Scientist: The target is Lupus La protein: MRGSHHHHHHGSLEEKIGCLLKFSGDLDDQTCREDLHILFSNHGEIKWIDFVRGAKEGIILFKEKAKEALGKAKDANNGNLQLRNKEVTWEVLEGEVEKEALKKIIEDQQESLNKWKSKGR

The starting antibody Fv, with each chain numbered sequentially, is: VH: QVQLVQSGAEVKKPGASVKVSCRASGYKFNVYDISWVRQAPGQGLEWMGWINPDSGGTDYSQKLQGRVTMTTDTSTNTVYMELRTLQSDDTAVYYCARESIPDDFYFDFFYMDVWGQGTTVTVSS VL: DVVMTQSPLSLPVTLGQPASISCRSSQSLVSSLGRSYLNWFQQGPGQSPRRLIYKALYQASGVPDRFSGSGSGTDFTLKISRVEAEDVGVYYCMQDFPERDTFGGGTKVEIK

Predicted complex (target, then binder):
Amino acid sequence: MRGSHHHHHHGSLEEKIGCLLKFSGDLDDQTCREDLHILFSNHGEIKWIDFVRGAKEGIILFKEKAKEALGKAKDANNGNLQLRNKEVTWEVLEGEVEKEALKKIIEDQQESLNKWKSKGR
Amino acid sequence: QVQLVQSGAEVKKPGASVKVSCRASGYKFNVYDISWVRQAPGQGLEWMGWINPDSGGTDYSQKLQGRVTMTTDTSTNTVYMELRTLQSDDTAVYYCARESIPDDFYFDFFYMDVWGQGTTVTVSS
Amino acid sequence: DVVMTQSPLSLPVTLGQPASISCRSSQSLVSSLGRSYLNWFQQGPGQSPRRLIYKALYQASGVPDRFSGSGSGTDFTLKISRVEAEDVGVYYCMQDFPERDTFGGGTKVEIK
């Protein structure tokens, strides 16, 4: 299991380019991560959602390109993709904003891996 | 779809051993660790240890070190927990629980996301 | 070992009212990146535990909206915004960082 698996850090970075979708708005206070899973059901596999209840913005990491998932979800919802009947701004991240967001995600991945390995796993 | 199914209830005398099985289905067995947790009557949850079915690696709680052994059988997708030198205070419900392991795409990393139904072990003279 | 202390031990509640459960750890559960590795589990009568909250704040999949977690470091809270009959049972906190997993002693929630 352990061995020569340094590759999963390197390969993960390249595979995450174009996979981040930011959402923001005057979100309902009850909006939760499950709402996003439901909304994107059958439109793109979600790997992670950075959002806690009460926040007015968050980031979704898709397994594949976020533009494709967003397009499919909008098509299924007549072009208007809402959360709990509230308007939402959707932005596929790119450029420096994308790079900064990916850096934080990679740090979270590395921390989880370090924690797991520190337990002799 | 994802399930952990445990072996049936056991009644043992002090000094005996018990071996509880936990059969996994609906997922790739060797990708996830299995933890064991026990609960004495009217008491809280007590972590016993974990096993990595891929490597065979284990770690056990300090309290149980030397008395517990966890093993796997990859041909049947089954984890075993054996507790030796049983005493009356080992009377409990024994649970297995699945844990996520990190990989290149893990982000919802949680311990104990799926639990077995529990196995009652009674130790009495 | 990291000692987890819950309060109260027993919590009689009225249907439709909020409930709050406290958990305190003997050591900080905060990683170098600011994540607190505190989990909450619910165990209904005669049932296996199920996960509610992980990393102190994050609701597990399929968990009703009325459950939320808060806190960081050593002091944590589980809140139920409006208690329902199905919420009876025992609630446990658990740490999985920095050391071997340890559970709190549990908080029994009953409808009064």

Colleague: All structures and binding effects here are computed, not measured, and may be mistaken.

Scientist: Would light-chain S32→T, in CDR-L1, make a stronger or a weaker candidate for binding?

Colleague: Neither; it is predicted to be equivalent. Threonine keeps the hydroxyl and adds a methyl group. Neither version can be placed reliably on the target, so there are no contacts to compare. The starting design remains the current lead.

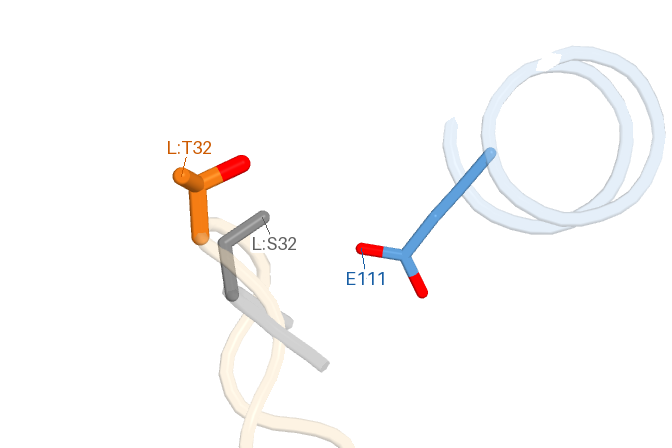
Light-chain S32→T is shown near target E111, with the old side chain gray, the new one orange and the target blue. Dashes in these pictures mark polar contacts in a single prediction; a bond that most other predictions lack is treated as absent in the text.

Scientist: Does heavy-chain D33→M with light-chain Y58→Q leave binding better or worse?

Colleague: Worse, by prediction, so both are dropped. CDR-H1 loses a negative charge and CDR-L2 an aromatic ring. Either loss could matter, but the binding geometry is too uncertain to say.

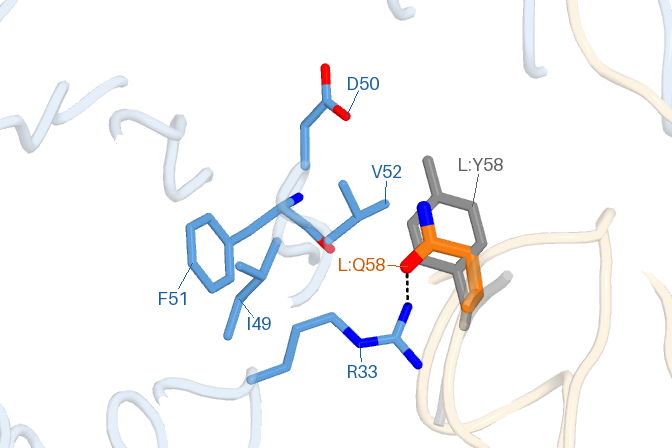
Light-chain Y58→Q is shown with target R33, I49, D50, F51 and V52.

Scientist: Suppose someone swaps in light-chain E99→A. Is that an upgrade?

Colleague: No, the prediction is more of a wash. Trimming this CDR-L3 acid to a methyl group leaves the docking unresolved, and glutamate stays.

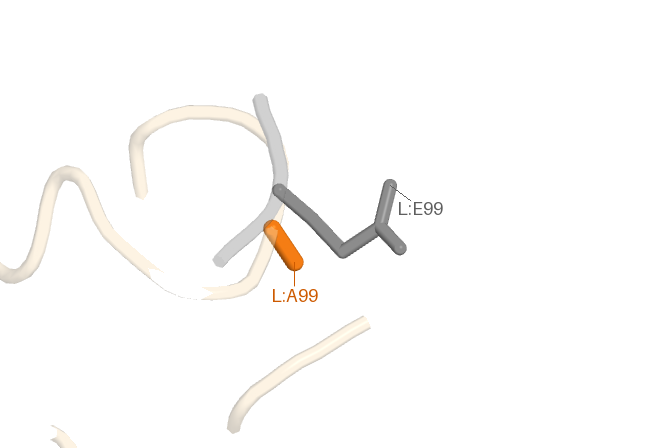
Light-chain E99→A is shown with no target residue close enough to draw.

Scientist: How would you summarise the effect of heavy-chain F107→S?

Colleague: Essentially unaltered binding is expected. A large CDR-H3 ring gives way to a small polar group, suggesting that the ring contributes little at this stage, though no dependable structure confirms it.

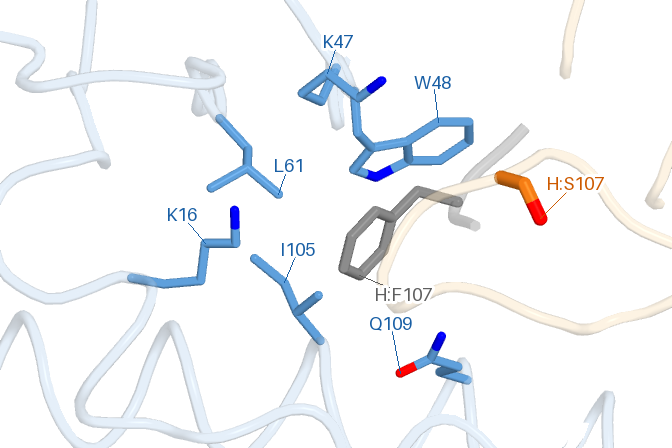
Heavy-chain F107→S is shown with target K16, K47, W48, L61, I105 and Q109.

Scientist: Would heavy-chain Y106→I with light-chain Y58→G disrupt binding?

Colleague: Yes, predicted binding suffers. CDR-H3 and CDR-L2 each lose a tyrosine, and the placement remains uncertain. Both mutants lacking light-chain Y58 fare worse, which hints that it is useful, but each carries a second mutation. Both tyrosines stay.

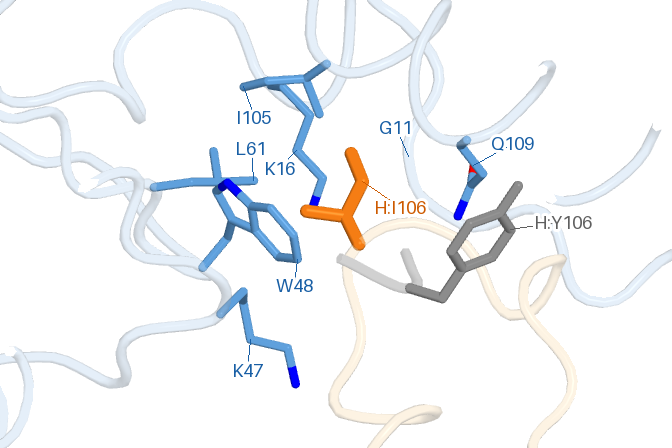
Heavy-chain Y106→I is shown with target residues including K16, K47, W48 and L61.

Scientist: Does heavy-chain F107→Y show enhanced affinity over the current lead?

Colleague: No, modelled affinity is comparable, again without a trustworthy pose. Neither removing this ring nor adding a hydroxyl makes much difference, and phenylalanine is retained.

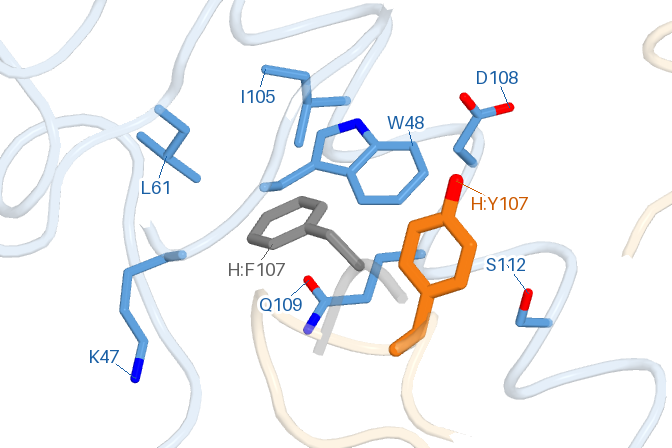
Heavy-chain F107→Y is shown with target residues including W48, I105, D108 and Q109.

Scientist: Is heavy-chain N52→R a stronger or a weaker candidate?

Colleague: Neither, the prediction suggests. Replacing a short, neutral amide in CDR-H2 with a long, positive side chain produces no well-defined interface, so asparagine stays.

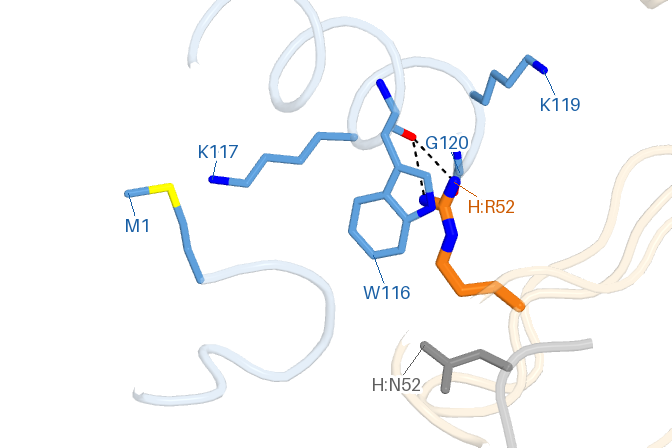
Heavy-chain N52→R is shown with target M1, W116, K117, K119 and G120.

Scientist: Tell me whether heavy-chain Y106→L leaves binding better or worse.

Colleague: Neither; computed binding is about equal, and the mutation is set aside. Leucine keeps hydrophobic bulk without the ring. That tolerance casts some suspicion on light-chain Y58→G in the earlier pair, although leucine is not isoleucine and the contacts are unknown.

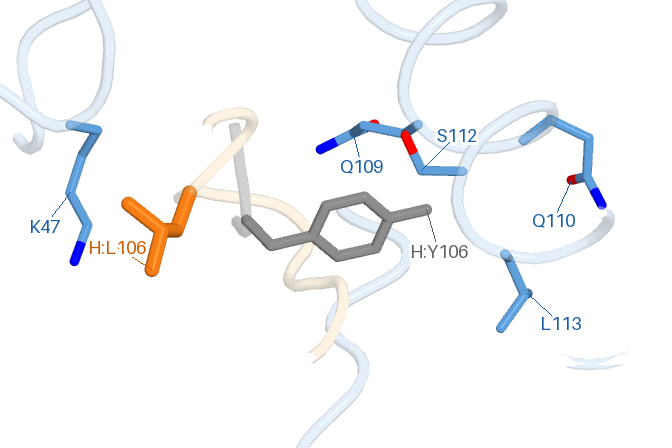
Heavy-chain Y106→L is shown with target K47, Q109, Q110, S112 and L113.

Scientist: Would light-chain L33→P together with R35→I be an upgrade?

Colleague: No, a predicted downgrade, and neither is kept. Proline restricts the CDR-L1 backbone, while isoleucine removes a positive charge and hydrogen-bond donors. Without a reliable complex, the cause stays open.

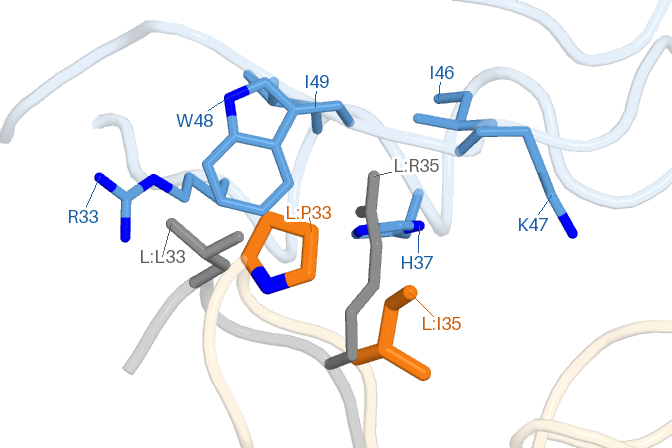
Light-chain L33→P and R35→I are shown near target R33, H37, K47 and W48, with the old binder laid onto the new pose.

Scientist: What is the binding consequence of heavy-chain D104→Y with light-chain L33→I?

Colleague: Little change is predicted. An acid in CDR-H3 becomes aromatic and a CDR-L1 side chain branches differently, yet the antibody still has no settled position. The starting design is still the current lead.

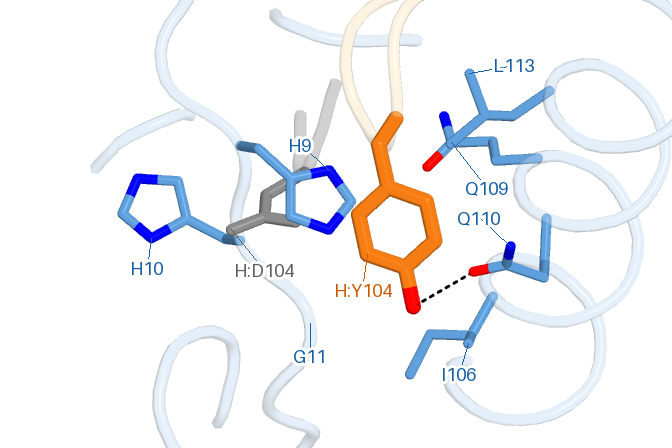
Heavy-chain D104→Y is shown with target residues including H9, I106, Q109 and L113.

Scientist: Would heavy-chain I101→P plus D103→L disrupt binding?

Colleague: No, it enhances predicted binding, and a credible pose emerges. In CDR-H3, P101 rests against target W116, while L103 has a backbone hydrogen bond with target Q109. Proline may preorganise the loop while offering its ring to the tryptophan, and leucine removes a charge that could be costly to bury. The two effects cannot be separated, and both mutations enter the current lead.

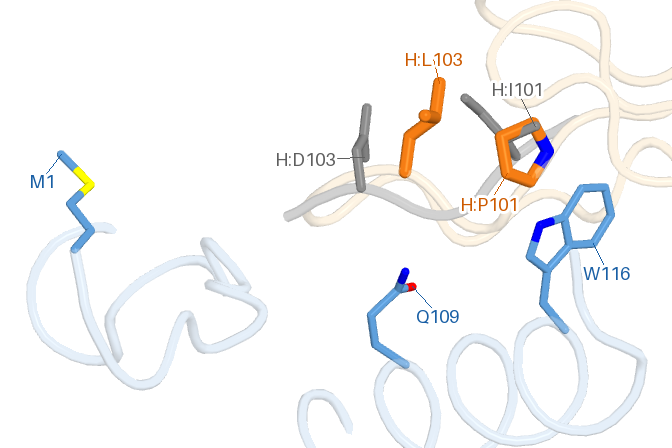
Heavy-chain I101→P and D103→L are shown with target M1, Q109 and W116.

Scientist: Does light-chain S31→Y show enhanced affinity over that lead?

Colleague: Yes, modelled affinity is enhanced. Serine in CDR-L1 hydrogen-bonds to target E111, whereas tyrosine lies against target E111, N114 and K115. Light-chain S32 now hydrogen-bonds to that glutamate, and light-chain D96 gains a backbone hydrogen bond with the lysine, although heavy-chain F107 loses its contact with target I105. The broad ring probably covers this helix better while its neighbour takes over the polar role. Tyrosine is carried forward.

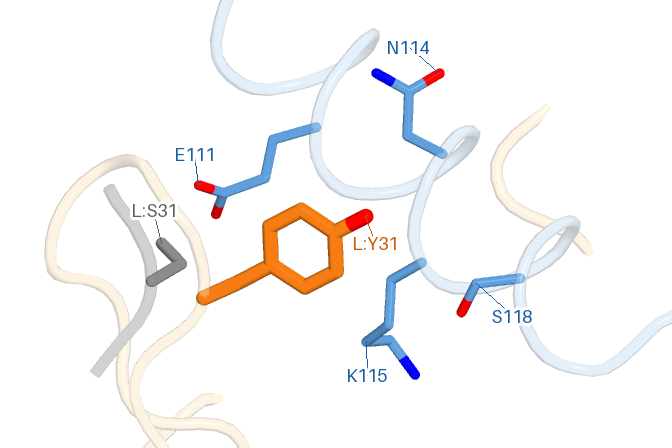
Light-chain S31→Y is shown with target E111, N114, K115 and S118.

Scientist: Would heavy-chain D104→V be a stronger or a weaker candidate?

Colleague: Neither; it seems equivalent in the prediction. A salt bridge with target K47 is exchanged for packing against target I106. Heavy-chain F105 gains contacts with target G11 and Q109, and heavy-chain F107 with target L61. Meanwhile, heavy-chain Y106 parts from target K47, and light-chain Y58 from target W48. The gains and losses plausibly cancel, and aspartate stays.

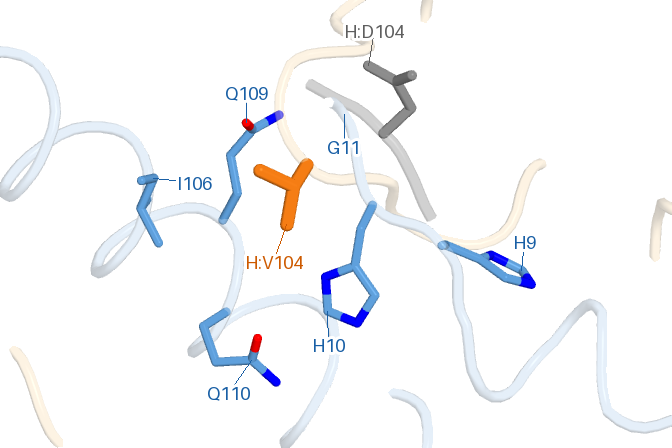
Heavy-chain D104→V is shown near target H9, G11, I106 and Q109, with the old binder laid onto the new pose.

Scientist: Does heavy-chain D33→P bind better or worse than the current lead?

Colleague: Worse, as modelled. Aspartate touches target W116 and R121 and forms a salt bridge with the arginine. Proline keeps only the tryptophan contact, and the pose shifts, with heavy-chain W50 leaving target R121 for K119. Losing the charge pair is a likely cause, consistent with the earlier mutant containing heavy-chain D33→M, though proline could also strain CDR-H1. Aspartate is retained.

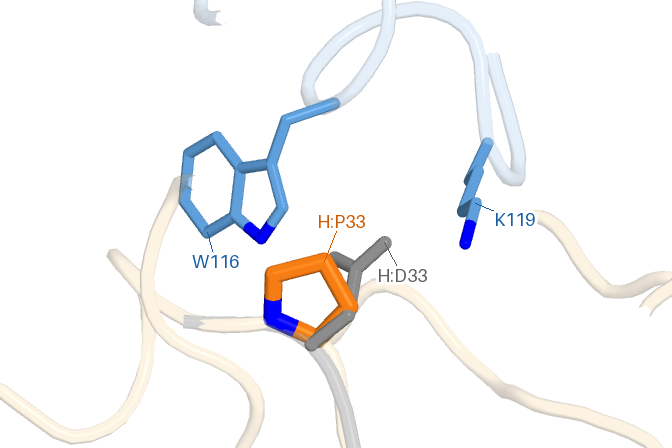
Heavy-chain D33→P is shown with target W116 and K119, with the old binder laid onto the new pose.

Scientist: Suppose someone swaps in heavy-chain W50→E and light-chain L57→M. Is that an upgrade?

Colleague: No, a large predicted downgrade. In the current lead, W50 of CDR-H2 sits against target G120 and R121, and L57 of CDR-L2 against target V52. The mutant no longer docks convincingly. Glutamate might seem a natural partner for arginine, but it cannot supply tryptophan's flat surface. That may explain the loss, though methionine could share the blame. Both are discarded.

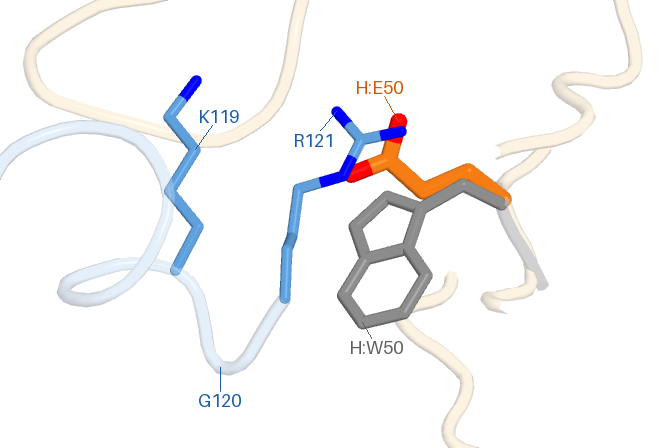
Heavy-chain W50→E is shown with target K119, G120 and R121, with the mutant laid onto the earlier design's pose.

Scientist: Summarise the binding consequence of light-chain Q59→A.

Colleague: Enhanced binding is predicted. This CDR-L2 position keeps its backbone hydrogen bond with target R33 and now also nestles against target R53. In the light-chain framework, V63 and P64 gain backbone hydrogen bonds with that arginine, while D65 loses its own, along with a contact to target C32. The smaller side chain perhaps lets the arginine settle closer. Alanine joins the current lead.

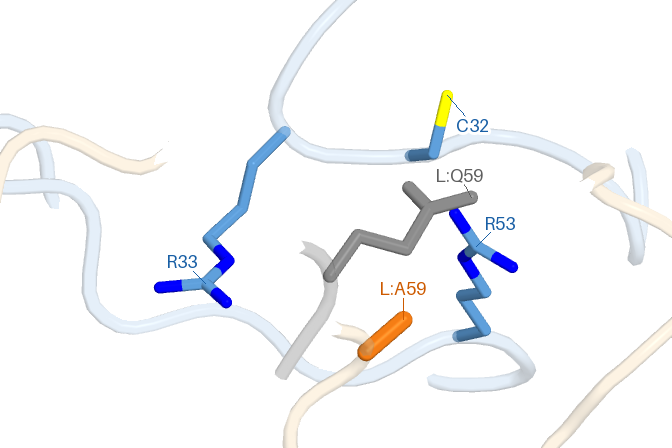
Light-chain Q59→A is shown with target C32, R33 and R53.

Scientist: Would light-chain R35→N with L57→G disrupt binding?

Colleague: No, binding is expected to improve. The CDR-L1 arginine packs and forms a salt bridge with target D108, but sits near the similarly charged target K104. Asparagine instead hydrogen-bonds to target D108 and E111, possibly relieving repulsion. In CDR-L2, glycine gives up leucine's packing on target V52 and only grazes V52 and R53. Light-chain Y37 also replaces light-chain K55 as a hydrogen-bond partner of target S112. Both mutations are kept, and neither can be credited alone.

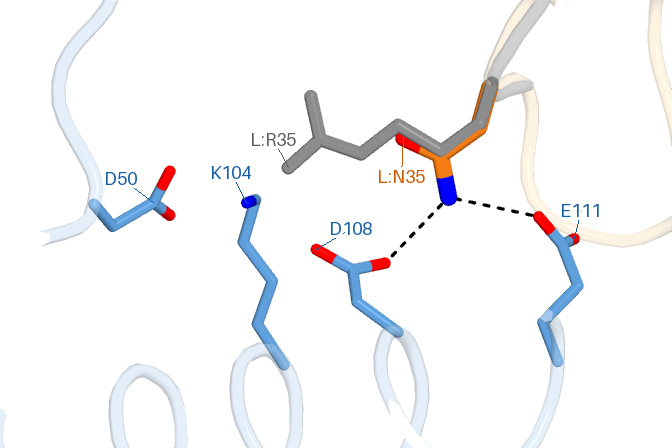
Light-chain R35→N is shown with target D50, K104, D108 and E111.

Scientist: Which design comes out best overall?

Colleague: The one combining heavy-chain I101→P and D103→L with light-chain S31→Y, R35→N, L57→G and Q59→A. It has a confidently modelled interface and is predicted to bind far better than the start: VH: QVQLVQSGAEVKKPGASVKVSCRASGYKFNVYDISWVRQAPGQGLEWMGWINPDSGGTDYSQKLQGRVTMTTDTSTNTVYMELRTLQSDDTAVYYCARESPPLDFYFDFFYMDVWGQGTTVTVSS VL: DVVMTQSPLSLPVTLGQPASISCRSSQSLVYSLGNSYLNWFQQGPGQSPRRLIYKAGYAASGVPDRFSGSGSGTDFTLKISRVEAEDVGVYYCMQDFPERDTFGGGTKVEIK

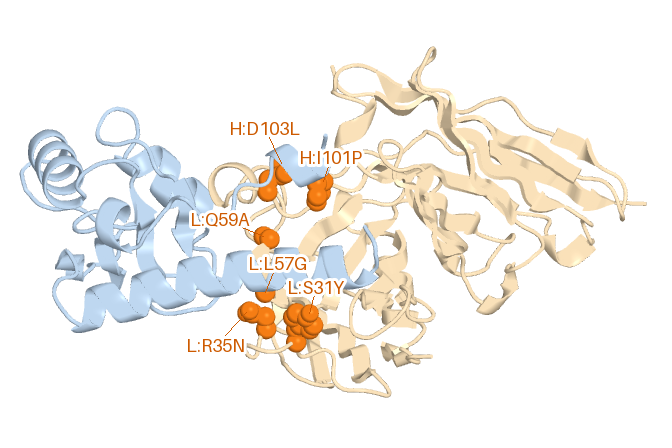
The whole final complex is shown with the target pale blue, the binder pale orange and the side chains that differ from the start as orange spheres.

Scientist: What does this target want from a binder?

Colleague: The predictions favor rings and neutral hydrogen-bonding groups along the target helix from E107 to K119. Heavy-chain P101 and P102 meet target W116, light-chain Y31 and Y37 cover target E111 and K115, and light-chain S32 and N35 bond to the helix's acids.

They also favor acids opposite the target's basic residues: heavy-chain D33 and E99 for target R121, and light-chain D96 and D101 for target K115 and K119. Aromatic surfaces appear useful at heavy-chain W50, against the target's tail, and light-chain Y58, against target W48 and V52. A small residue suits light-chain position 59, beside target R53.

They argue against replacing the acid at heavy-chain D33. More tentatively, since the evidence comes from paired mutations, they discourage removing those two aromatics, putting proline at light-chain position 33, or leaving a positive charge beside target K104.